# Antibody Fv design against a TIGR02647 family protein

The target was a TIGR02647 family protein from Methylophaga sp.

Target sequence: MQQQKIDQIEVLLQFDPSNTLQGIKIHHSTARDGLVEAAQQLFNNGLITQPDGGYLTDLGHETAEHLHTAIQLMSPAN

Starting heavy chain (HC) and light chain (LC) variable domains, each numbered sequentially: VH: QVQLQQSRAELARPGASVKMSCKASGYTLTVELIQWVKQRPGQALEWIGYIFIGPGSIKNNQKFKDKATLTADKSSSTAYMQLSSLTSDDSAVYYCARIQIKYGYWGQGTTLTVSS VL: DIVLTQSPAILSVTPGDSVSLSCRASQSIKEHIHWYQQRSHESPRLLITYANIQASGIPSRFSGNGSGTDFTLNINSVETEDFGMYFCQQQAQLPKTFGGGTKLEIK

Structure prediction before any mutation:
Amino acid sequence: MQQQKIDQIEVLLQFDPSNTLQGIKIHHSTARDGLVEAAQQLFNNGLITQPDGGYLTDLGHETAEHLHTAIQLMSPAN
Amino acid sequence: QVQLQQSRAELARPGASVKMSCKASGYTLTVELIQWVKQRPGQALEWIGYIFIGPGSIKNNQKFKDKATLTADKSSSTAYMQLSSLTSDDSAVYYCARIQIKYGYWGQGTTLTVSS
Amino acid sequence: DIVLTQSPAILSVTPGDSVSLSCRASQSIKEHIHWYQQRSHESPRLLITYANIQASGIPSRFSGNGSGTDFTLNINSVETEDFGMYFCQQQAQLPKTFGGGTKLEIK
């Protein structure tokens, strides 16, 4: 899996998929460059509403739900 | 550039079913979600649901759960909606739409008339 | 379901007037609102997304503001092509819901 995709997943996992009113912001001053670029890519592809975060779109929400489910399924019981 | 072409007007009897289509064409790299909307004459829009064509995920308005069935054909970039057990309340224009942050594409609508 | 209440139901204006259309949500939806125009016998047309983001190809005379429960669509200097119906839509909670609409008509 390419690092760019890993970084995009990391950004998407910062959202709470059960709360569509929650937004995030990736701060250029404190975030590593990989996350800043990943947020831009997610915005360009229509998964988040602003280049530095904002809200999940419908596509972003569906994607984040699948990612959270995948992580949960890979976790040990308990 | 992106176009959503909907199937032609339908005339049906009460109790029948109809299946309408929405074909995406033109240049697009991001046609991912097709939404369906109902509008009865002189009425506001009602959201029926959407289908995520890639993974095939569906979200439905519970009001339409037993009325509308959403499917898609990935190879032809076509979304379908089947309406079952038709009544006069189903007479409306049905739109498909692809709405994403700065842009929205709407089909021309498919008119369904359920005549008694 | 989140109810959107639009007011006024009908707004009669002369071309050149500036107007504001209201949409109120039954609970907070933050900025999760879209605005559409629908001219007679046409498909809806996206105007504003997420309360204040202008859609591609939409004239600058259209703008949106608000957050929480109270939202406004502004049309600065109405043109003859602007007459028709205007709907708000929320997407903060499924099912997505629309307001009842405001008809903008020539005085």
């Amino acid at each position: 899996m390419q690092q760019q995709k890993i970084d995009q997943i990391e950004v998407l996992l910062q959202f709470d998929p059960s709360n569509t009113l929650q937004g995030i912001k990736i701060h250029h001053s404190t975030a590593r460059d990989g996350l800043v670029e990943a947020a831009q890519q997610l915005f360009n592809n229509g998964l988040i509403t602003q280049p530095d975060g904002g809200y999940l779109t419908d596509l972003g929400h569906e994607t984040a739900e699948h990612l959270h489910t995948a992580i949960q399924l890979m976790s040990p019981a308990n | 550039q992106v176009q959503l072409q909907q199937s032609r007007a339908e005339l049906a009897r009460p109790g029948a079913s109809v299946k309408m289509s929405c074909k995406a064409s033109g240049y697009t790299l991001t046609v991912e979600l097709i939404q369906w909307v109902k509008q009865r004459p002189g009425q506001a829009l009602e959201w029926i649901g959407y289908i995520f064509i890639g993974p095939g995920s569906i979200k439905n308005n519970q009001k339409f759960k037993d009325k509308a069935t959403l499917t898609a054909d990935k190879s032809s970039s076509t979304a379908y909606m089947q309406l079952s057990s038709l009544t006069s309340d189903d007479s409306a224009v049905y739109y498909c739409a692809r709405i994403q942050i700065k842009y929205g594409y709407w089909g021309q609508g498919t008119t369904l008339t359920v005549s008694s | 379901d989140i109810v959107l209440t639009q007011s006024p139901a009908i707004l009669s204006v002369t071309p050149g007037d500036s107007v504001s259309l209201s949409c109120r949500a039954s609970q907070s939806i933050k900025e999760h609102i879209h605005w559409y125009q629908q001219r007679s016998h046409e498909s809806p047309r996206l105007l504003i997304t997420y309360a204040n983001i202008q859609a591609s190809g939409i004239p600058s005379r259209f703008s949106g503001n608000g957050s929480g429960t109270d939202f406004t669509l502004n049309i600065n200097s109405v043109e003859t092509e602007d007459f028709g119906m205007y709907f708000c839509q929320q997407q903060a909670q499924l099912p997505k819901t629309f307001g009842g609409g405001t008809k903008l008509e020539i005085k």

All structures and binding effects here were computed rather than measured, and they may be mistaken.

Round 1. HC L33N/I101N and LC Y50N put asparagine at three contact positions. HC Leu33 had rested against target Asp58, HC Ile101 against target Phe43, Thr49 and Thr57, and LC Tyr50 against target Thr49. The variant was a far poorer predicted binder, and the starting design remained the template. It could not be placed reliably on the target, perhaps because so much nonpolar surface was lost at once.

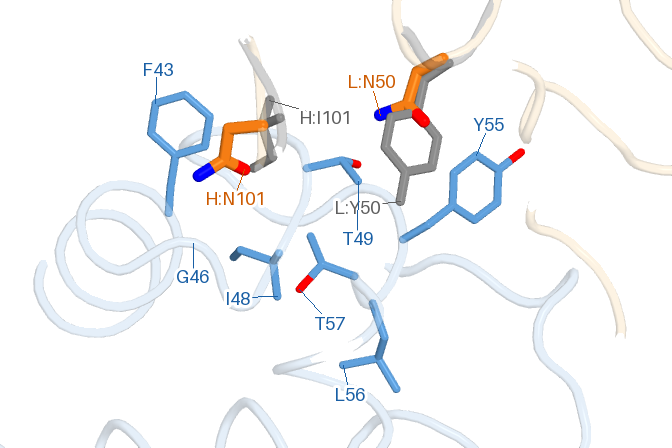
HC I101N and LC Y50N, overlaid on the template's pose, with old side chains in gray, new ones in orange and target residues, including Phe43, Thr49 and Thr57, in blue. These views use one predicted model apiece and draw its polar contacts as dashes; the description keeps to bonds found in a majority of the models.

Round 2. HC I101K placed a charge in CDR-H3, where isoleucine had touched target Phe43, Thr49 and Thr57. Predicted binding was about the same, and the template was kept. The lysine hydrogen-bonded to the backbone of target Asn44 and lay against Gly46, which may have offset the lost packing.

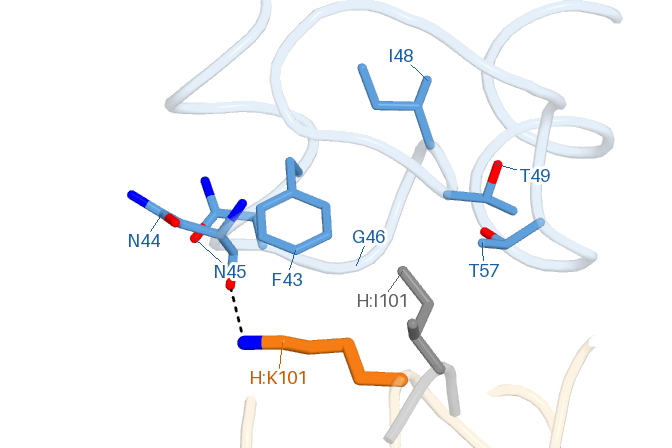
HC I101K near target Phe43, Asn44, Gly46 and Thr49.

Round 3. HC L33P/F52Y changed the leucine beside target Asp58 and the phenylalanine lying on target Leu59 and Glu62. This gave a much poorer predicted binder and was discarded. No dependable binding mode emerged. Proline may have distorted CDR-H1, but its effect could not be separated from that of the added hydroxyl.

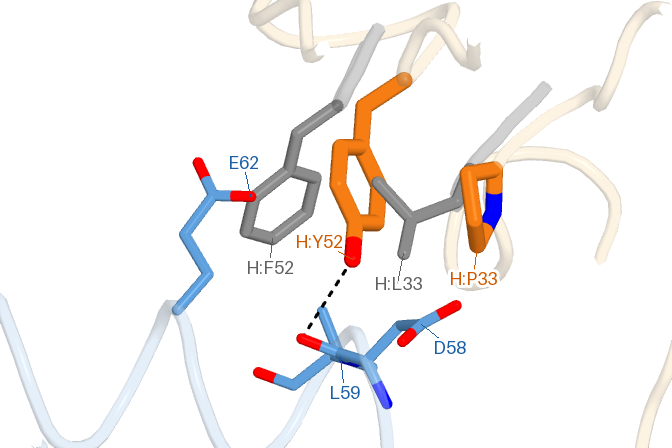
HC L33P/F52Y with target Asp58, Leu59 and Glu62.

Round 4. LC K96S replaced the CDR-L3 lysine that formed a salt bridge with target Asp58. The result was a far poorer predicted binder than the template, with no well-defined placement. Serine is short and uncharged, so the loss suggested that this charge pair anchored the complex.

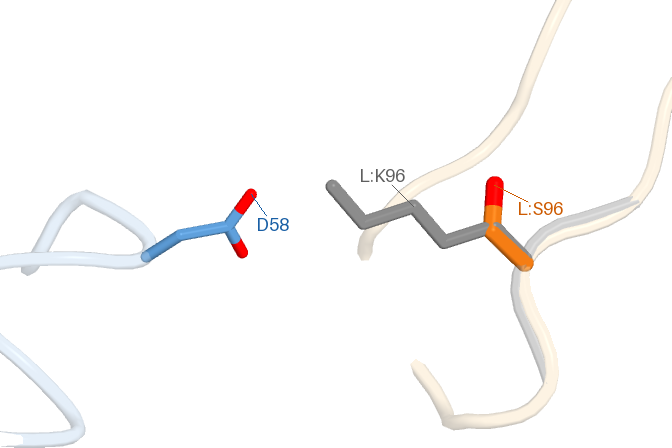
LC K96S, overlaid on the template's pose, beside target Asp58.

Round 5. LC Y50Q exchanged the CDR-L2 tyrosine resting on target Thr49 for glutamine. This mutation alone made a much poorer predicted binder, and the template stood. The position of the Fv became uncertain, probably because a flexible amide could not supply the ring's broad packing surface.

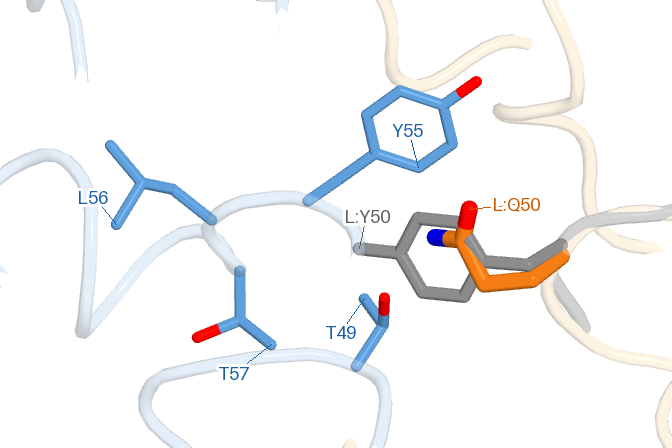
LC Y50Q, overlaid on the template's pose, near target Thr49, Tyr55 and Leu56.

Round 6. HC P55F altered a CDR-H2 proline that had no consistent contact with the target. The variant was a better predicted binder and became the template. The phenylalanine reached target His66, plausibly extending the interface along that helix, although removing proline may also have relaxed the loop.

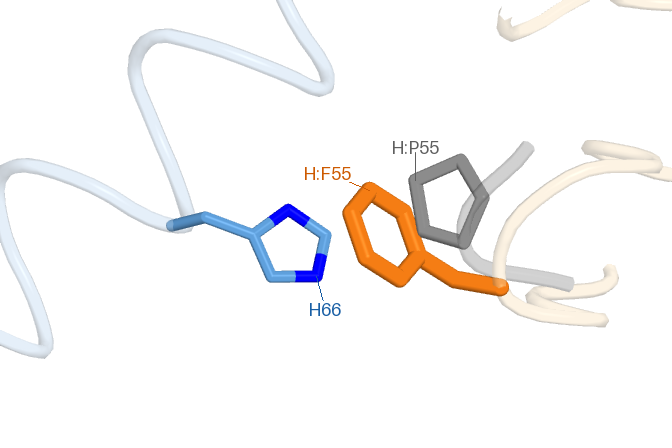
HC P55F with target His66.

Round 7. LC I29P/I53M changed two peripheral residues: LC Ile29 had grazed target Leu21, and LC Ile53 had grazed target Thr49 and Gln50. The pair yielded a far poorer predicted binder and was dropped. Both new residues kept those faint contacts, but HC Ile101 lost its packing against target Thr49. The local contacts explained little, though proline might have reshaped CDR-L1 and shifted the fit.

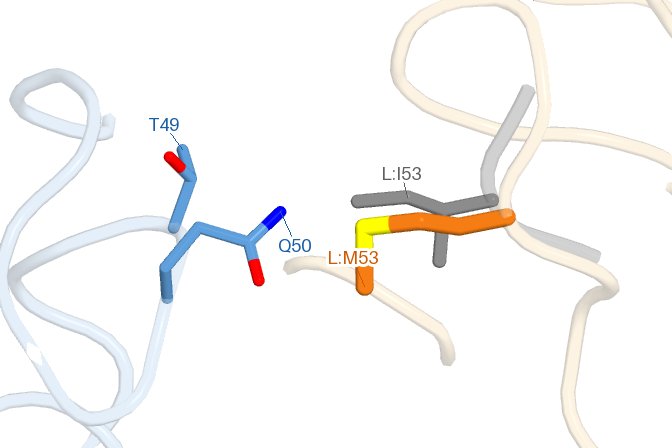
LC I53M beside target Thr49 and Gln50.

Round 8. HC K102F put a ring in place of a CDR-H3 lysine with no lasting target contact. It was a comparable predicted binder, so the template did not change. The ring met target Phe43, but that extra contact apparently added little.

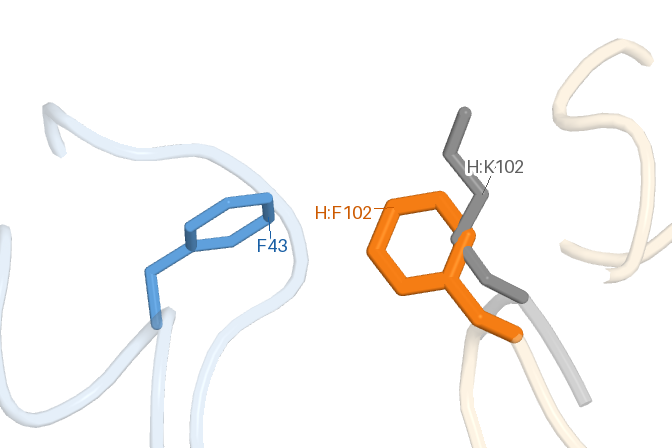
HC K102F with target Phe43.

Round 9. HC I101Y and LC Y50V changed two residues that shared target Thr49, the isoleucine also touching target Phe43 and Thr57. A much poorer predicted binder resulted, and neither mutation was kept. The complex had no reliable geometry. Given round 5, losing the LC ring was a likely cause, though the bulkier HC residue may have contributed.

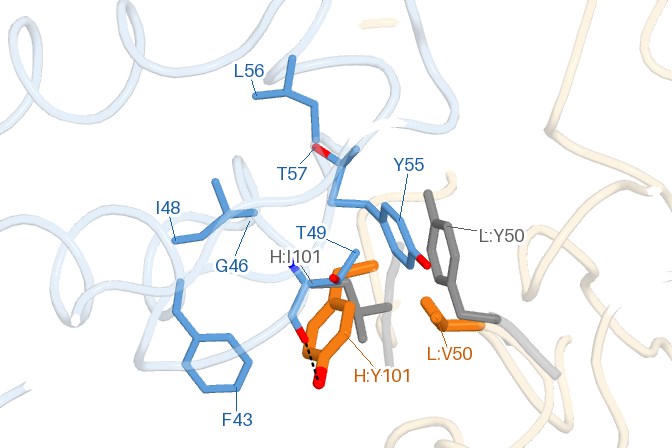
HC I101Y and LC Y50V around target Phe43, Thr49 and Thr57.

Round 10. LC H32V replaced a CDR-L1 histidine that hydrogen-bonded to the backbone of target Thr20 and lay against Leu21 and Tyr55. Compared with the template, it was a far poorer predicted binder. Valine retained only the contact with target Tyr55, while LC Ala92 picked up target Leu21. That packing seemingly could not replace a side chain that both filled the site and made a hydrogen bond.

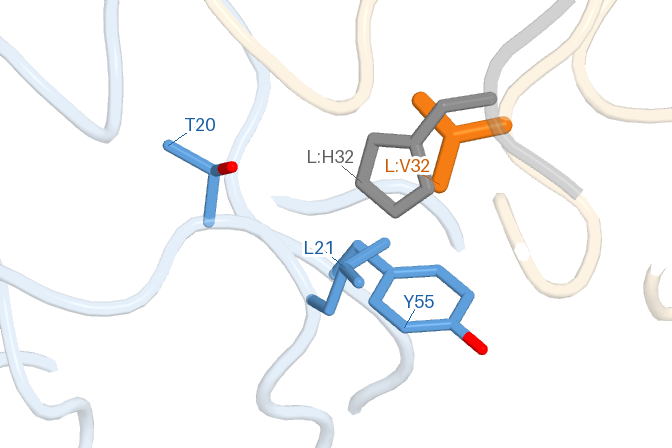
LC H32V with target Thr20, Leu21 and Tyr55.

Round 11. HC I34M/F52W/I101L changed a residue in each HC loop. HC Ile34 had made no regular contact, HC Phe52 had covered target Leu59 and Glu62, and HC Ile101 had met target Phe43, Thr49 and Thr57. The combination was a better predicted binder and was adopted as the template. HC Trp52 kept the old contacts and added target His66, HC Leu101 held target Phe43 and Thr49, and HC Met34 stayed out of contact. Elsewhere, HC Lys59 gained packing against target Glu62, and LC Tyr50 against target Tyr55. Wider coverage of the helix by tryptophan was a plausible reason, but no mutation was tested alone.

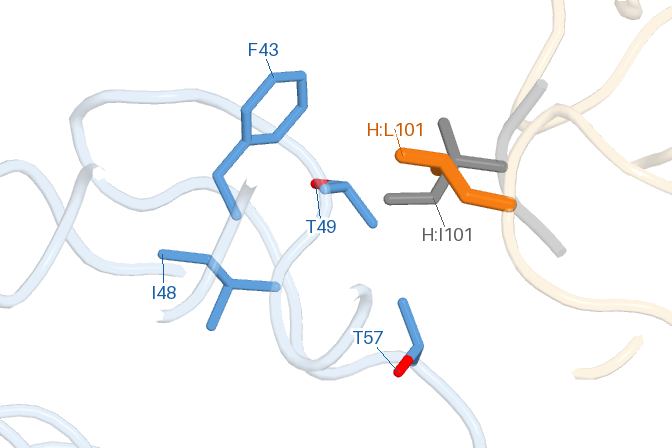
HC I101L near target Phe43, Thr49 and Thr57.

Round 12. HC Q100T/K102Y replaced a glutamine that by then only brushed target Asn45, Gly46 and Leu59, and a lysine with no stable contact. Predicted binding was essentially unchanged, and the template was retained. HC Thr100 made no consistent contact, HC Tyr102 leaned on target Phe43, and LC Tyr50 lost its packing with target Tyr55. As in round 8, a ring at HC position 102 appeared to offer little.

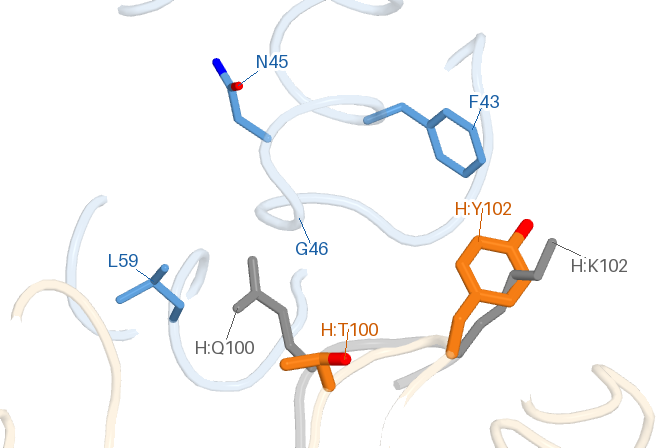
HC Q100T/K102Y with target Phe43, Asn45, Gly46 and Leu59.

Round 13. HC G54L/Q100T changed a CDR-H2 glycine without regular target contact and the same glutamine near target Asn45, Gly46 and Leu59. This produced a better predicted binder, which became the template. Neither new residue engaged the target consistently, and the extra packing by HC Lys59 and LC Tyr50 from round 11 disappeared. The contacts did not explain the gain; an effect on loop shape was possible.

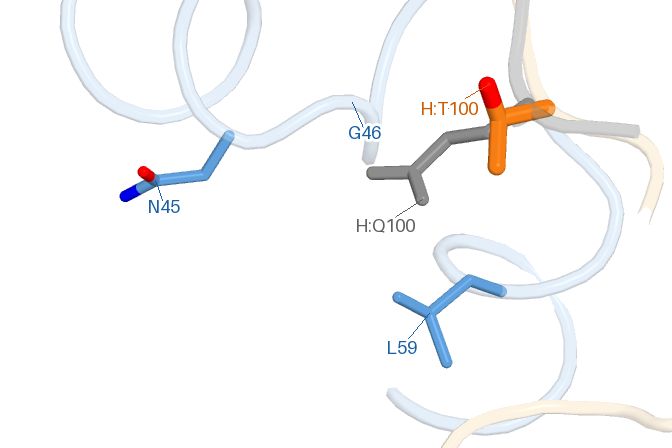
HC Q100T near target Asn45, Gly46 and Leu59.

Round 14. HC L101F was paired with LC Y50N. The leucine had touched target Phe43 and Thr49, while the tyrosine lay on target Thr49 and now hydrogen-bonded to the backbone of Leu56. The variant was a much poorer predicted binder and was set aside. HC Phe101 preserved the leucine's contacts, whereas LC Asn50 scarcely reached target Thr49 and lacked the hydrogen bond. With round 5, this pointed to the tyrosine as the likelier loss.

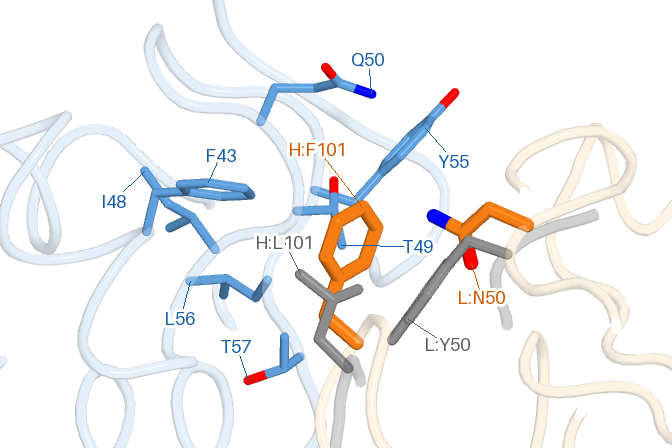
HC L101F and LC Y50N around target Phe43, Thr49 and Leu56.

Round 15. HC V31L/K102F changed two residues with no persistent target contact. It was about as good a predicted binder as the template and was not carried forward. HC Leu31 skimmed target Leu59, and HC Phe102 again met target Phe43. Both contacts were presumably too peripheral to matter.

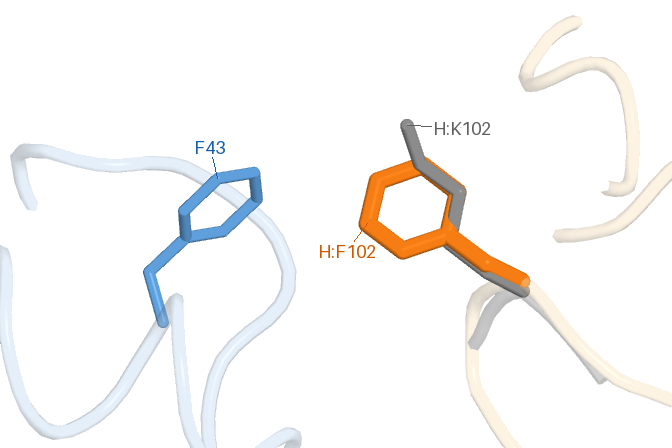
HC K102F beside target Phe43.

Round 16. HC F55Y and LC Y50G changed the phenylalanine, by now only lightly touching target His66, and the tyrosine that engaged target Thr49 and Leu56. The outcome was a far poorer predicted binder, leaving the template in place. No trustworthy arrangement of the complex was found. Removing the LC side chain was the probable cause, although the HC mutation was not isolated.

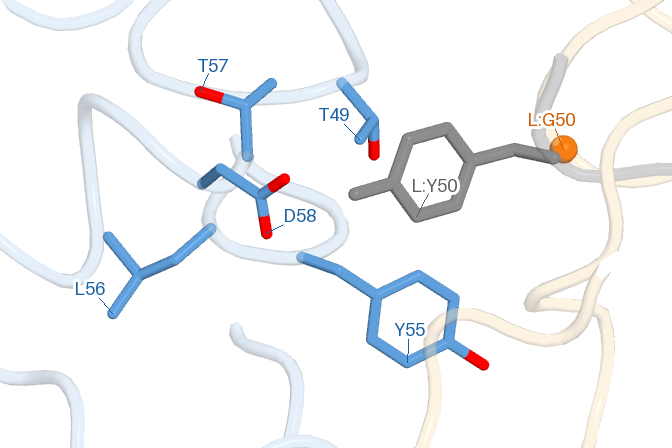
LC Y50G, overlaid on the template's pose, near target Thr49, Tyr55 and Leu56.

Round 17. HC S57N and LC A92L replaced a serine at the edge of target Glu62 and His66, and an alanine whose backbone hydrogen-bonded to target Thr20. Together they made a much poorer predicted binder and were rejected. HC Asn57 gained a hydrogen bond to target Glu62. LC Leu92 kept its backbone bond and pressed against target Leu21, while LC His32 lost its packing there. The leucine may have crowded out the histidine, though neither mutation was tried separately.

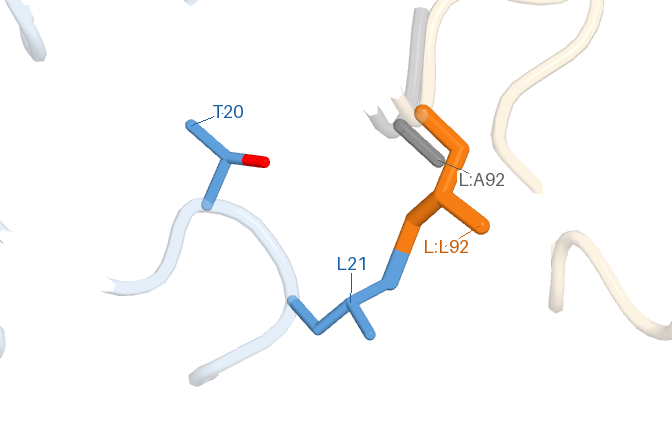
LC A92L with target Thr20 and Leu21.

The best design was the template from round 13, carrying HC I34M/F52W/G54L/P55F/Q100T/I101L with an unchanged LC. It was a far better predicted binder than the starting design, and its interface was modelled with moderate confidence.

Final sequences: VH: QVQLQQSRAELARPGASVKMSCKASGYTLTVELMQWVKQRPGQALEWIGYIWILFGSIKNNQKFKDKATLTADKSSSTAYMQLSSLTSDDSAVYYCARITLKYGYWGQGTTLTVSS VL: DIVLTQSPAILSVTPGDSVSLSCRASQSIKEHIHWYQQRSHESPRLLITYANIQASGIPSRFSGNGSGTDFTLNINSVETEDFGMYFCQQQAQLPKTFGGGTKLEIK

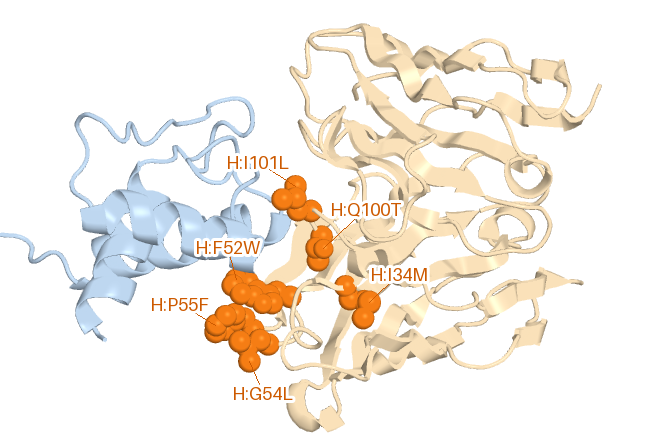
The whole final complex, with the target in pale blue, the binder in pale orange and side chains that differ from the start as orange spheres.

The predictions favored charged and polar partners for the target's acidic helix. LC Lys96 paired with target Asp58, supported by a hydrogen bond from HC Gln35. HC Lys59 paired with target Glu62 and Glu65, and HC Tyr50 hydrogen-bonded to target Glu62. The best design also covered this helix with nonpolar and aromatic side chains: HC Leu33 over target Asp58, Leu59 and Glu62, HC Trp52 across target Leu59, Glu62, Thr63 and His66, and HC Phe55 near target His66.

At the target's loops, the predictions favored rings that could both pack and hydrogen-bond to backbone: LC Tyr50 at target Thr49 and Leu56, and LC His32 at target Thr20, Leu21 and Tyr55, flanked by LC Lys30, Glu31 and Ala92. HC position 101 was more tolerant, accepting isoleucine, leucine or lysine, while rings at HC position 102 brought no evident gain. The changes most clearly disfavored were those that stripped the charge from LC Lys96 or the ring from LC Tyr50 or LC His32. Proline at HC position 33 or LC position 29 and extra bulk at LC position 92 also looked risky, though each was tested only alongside another mutation.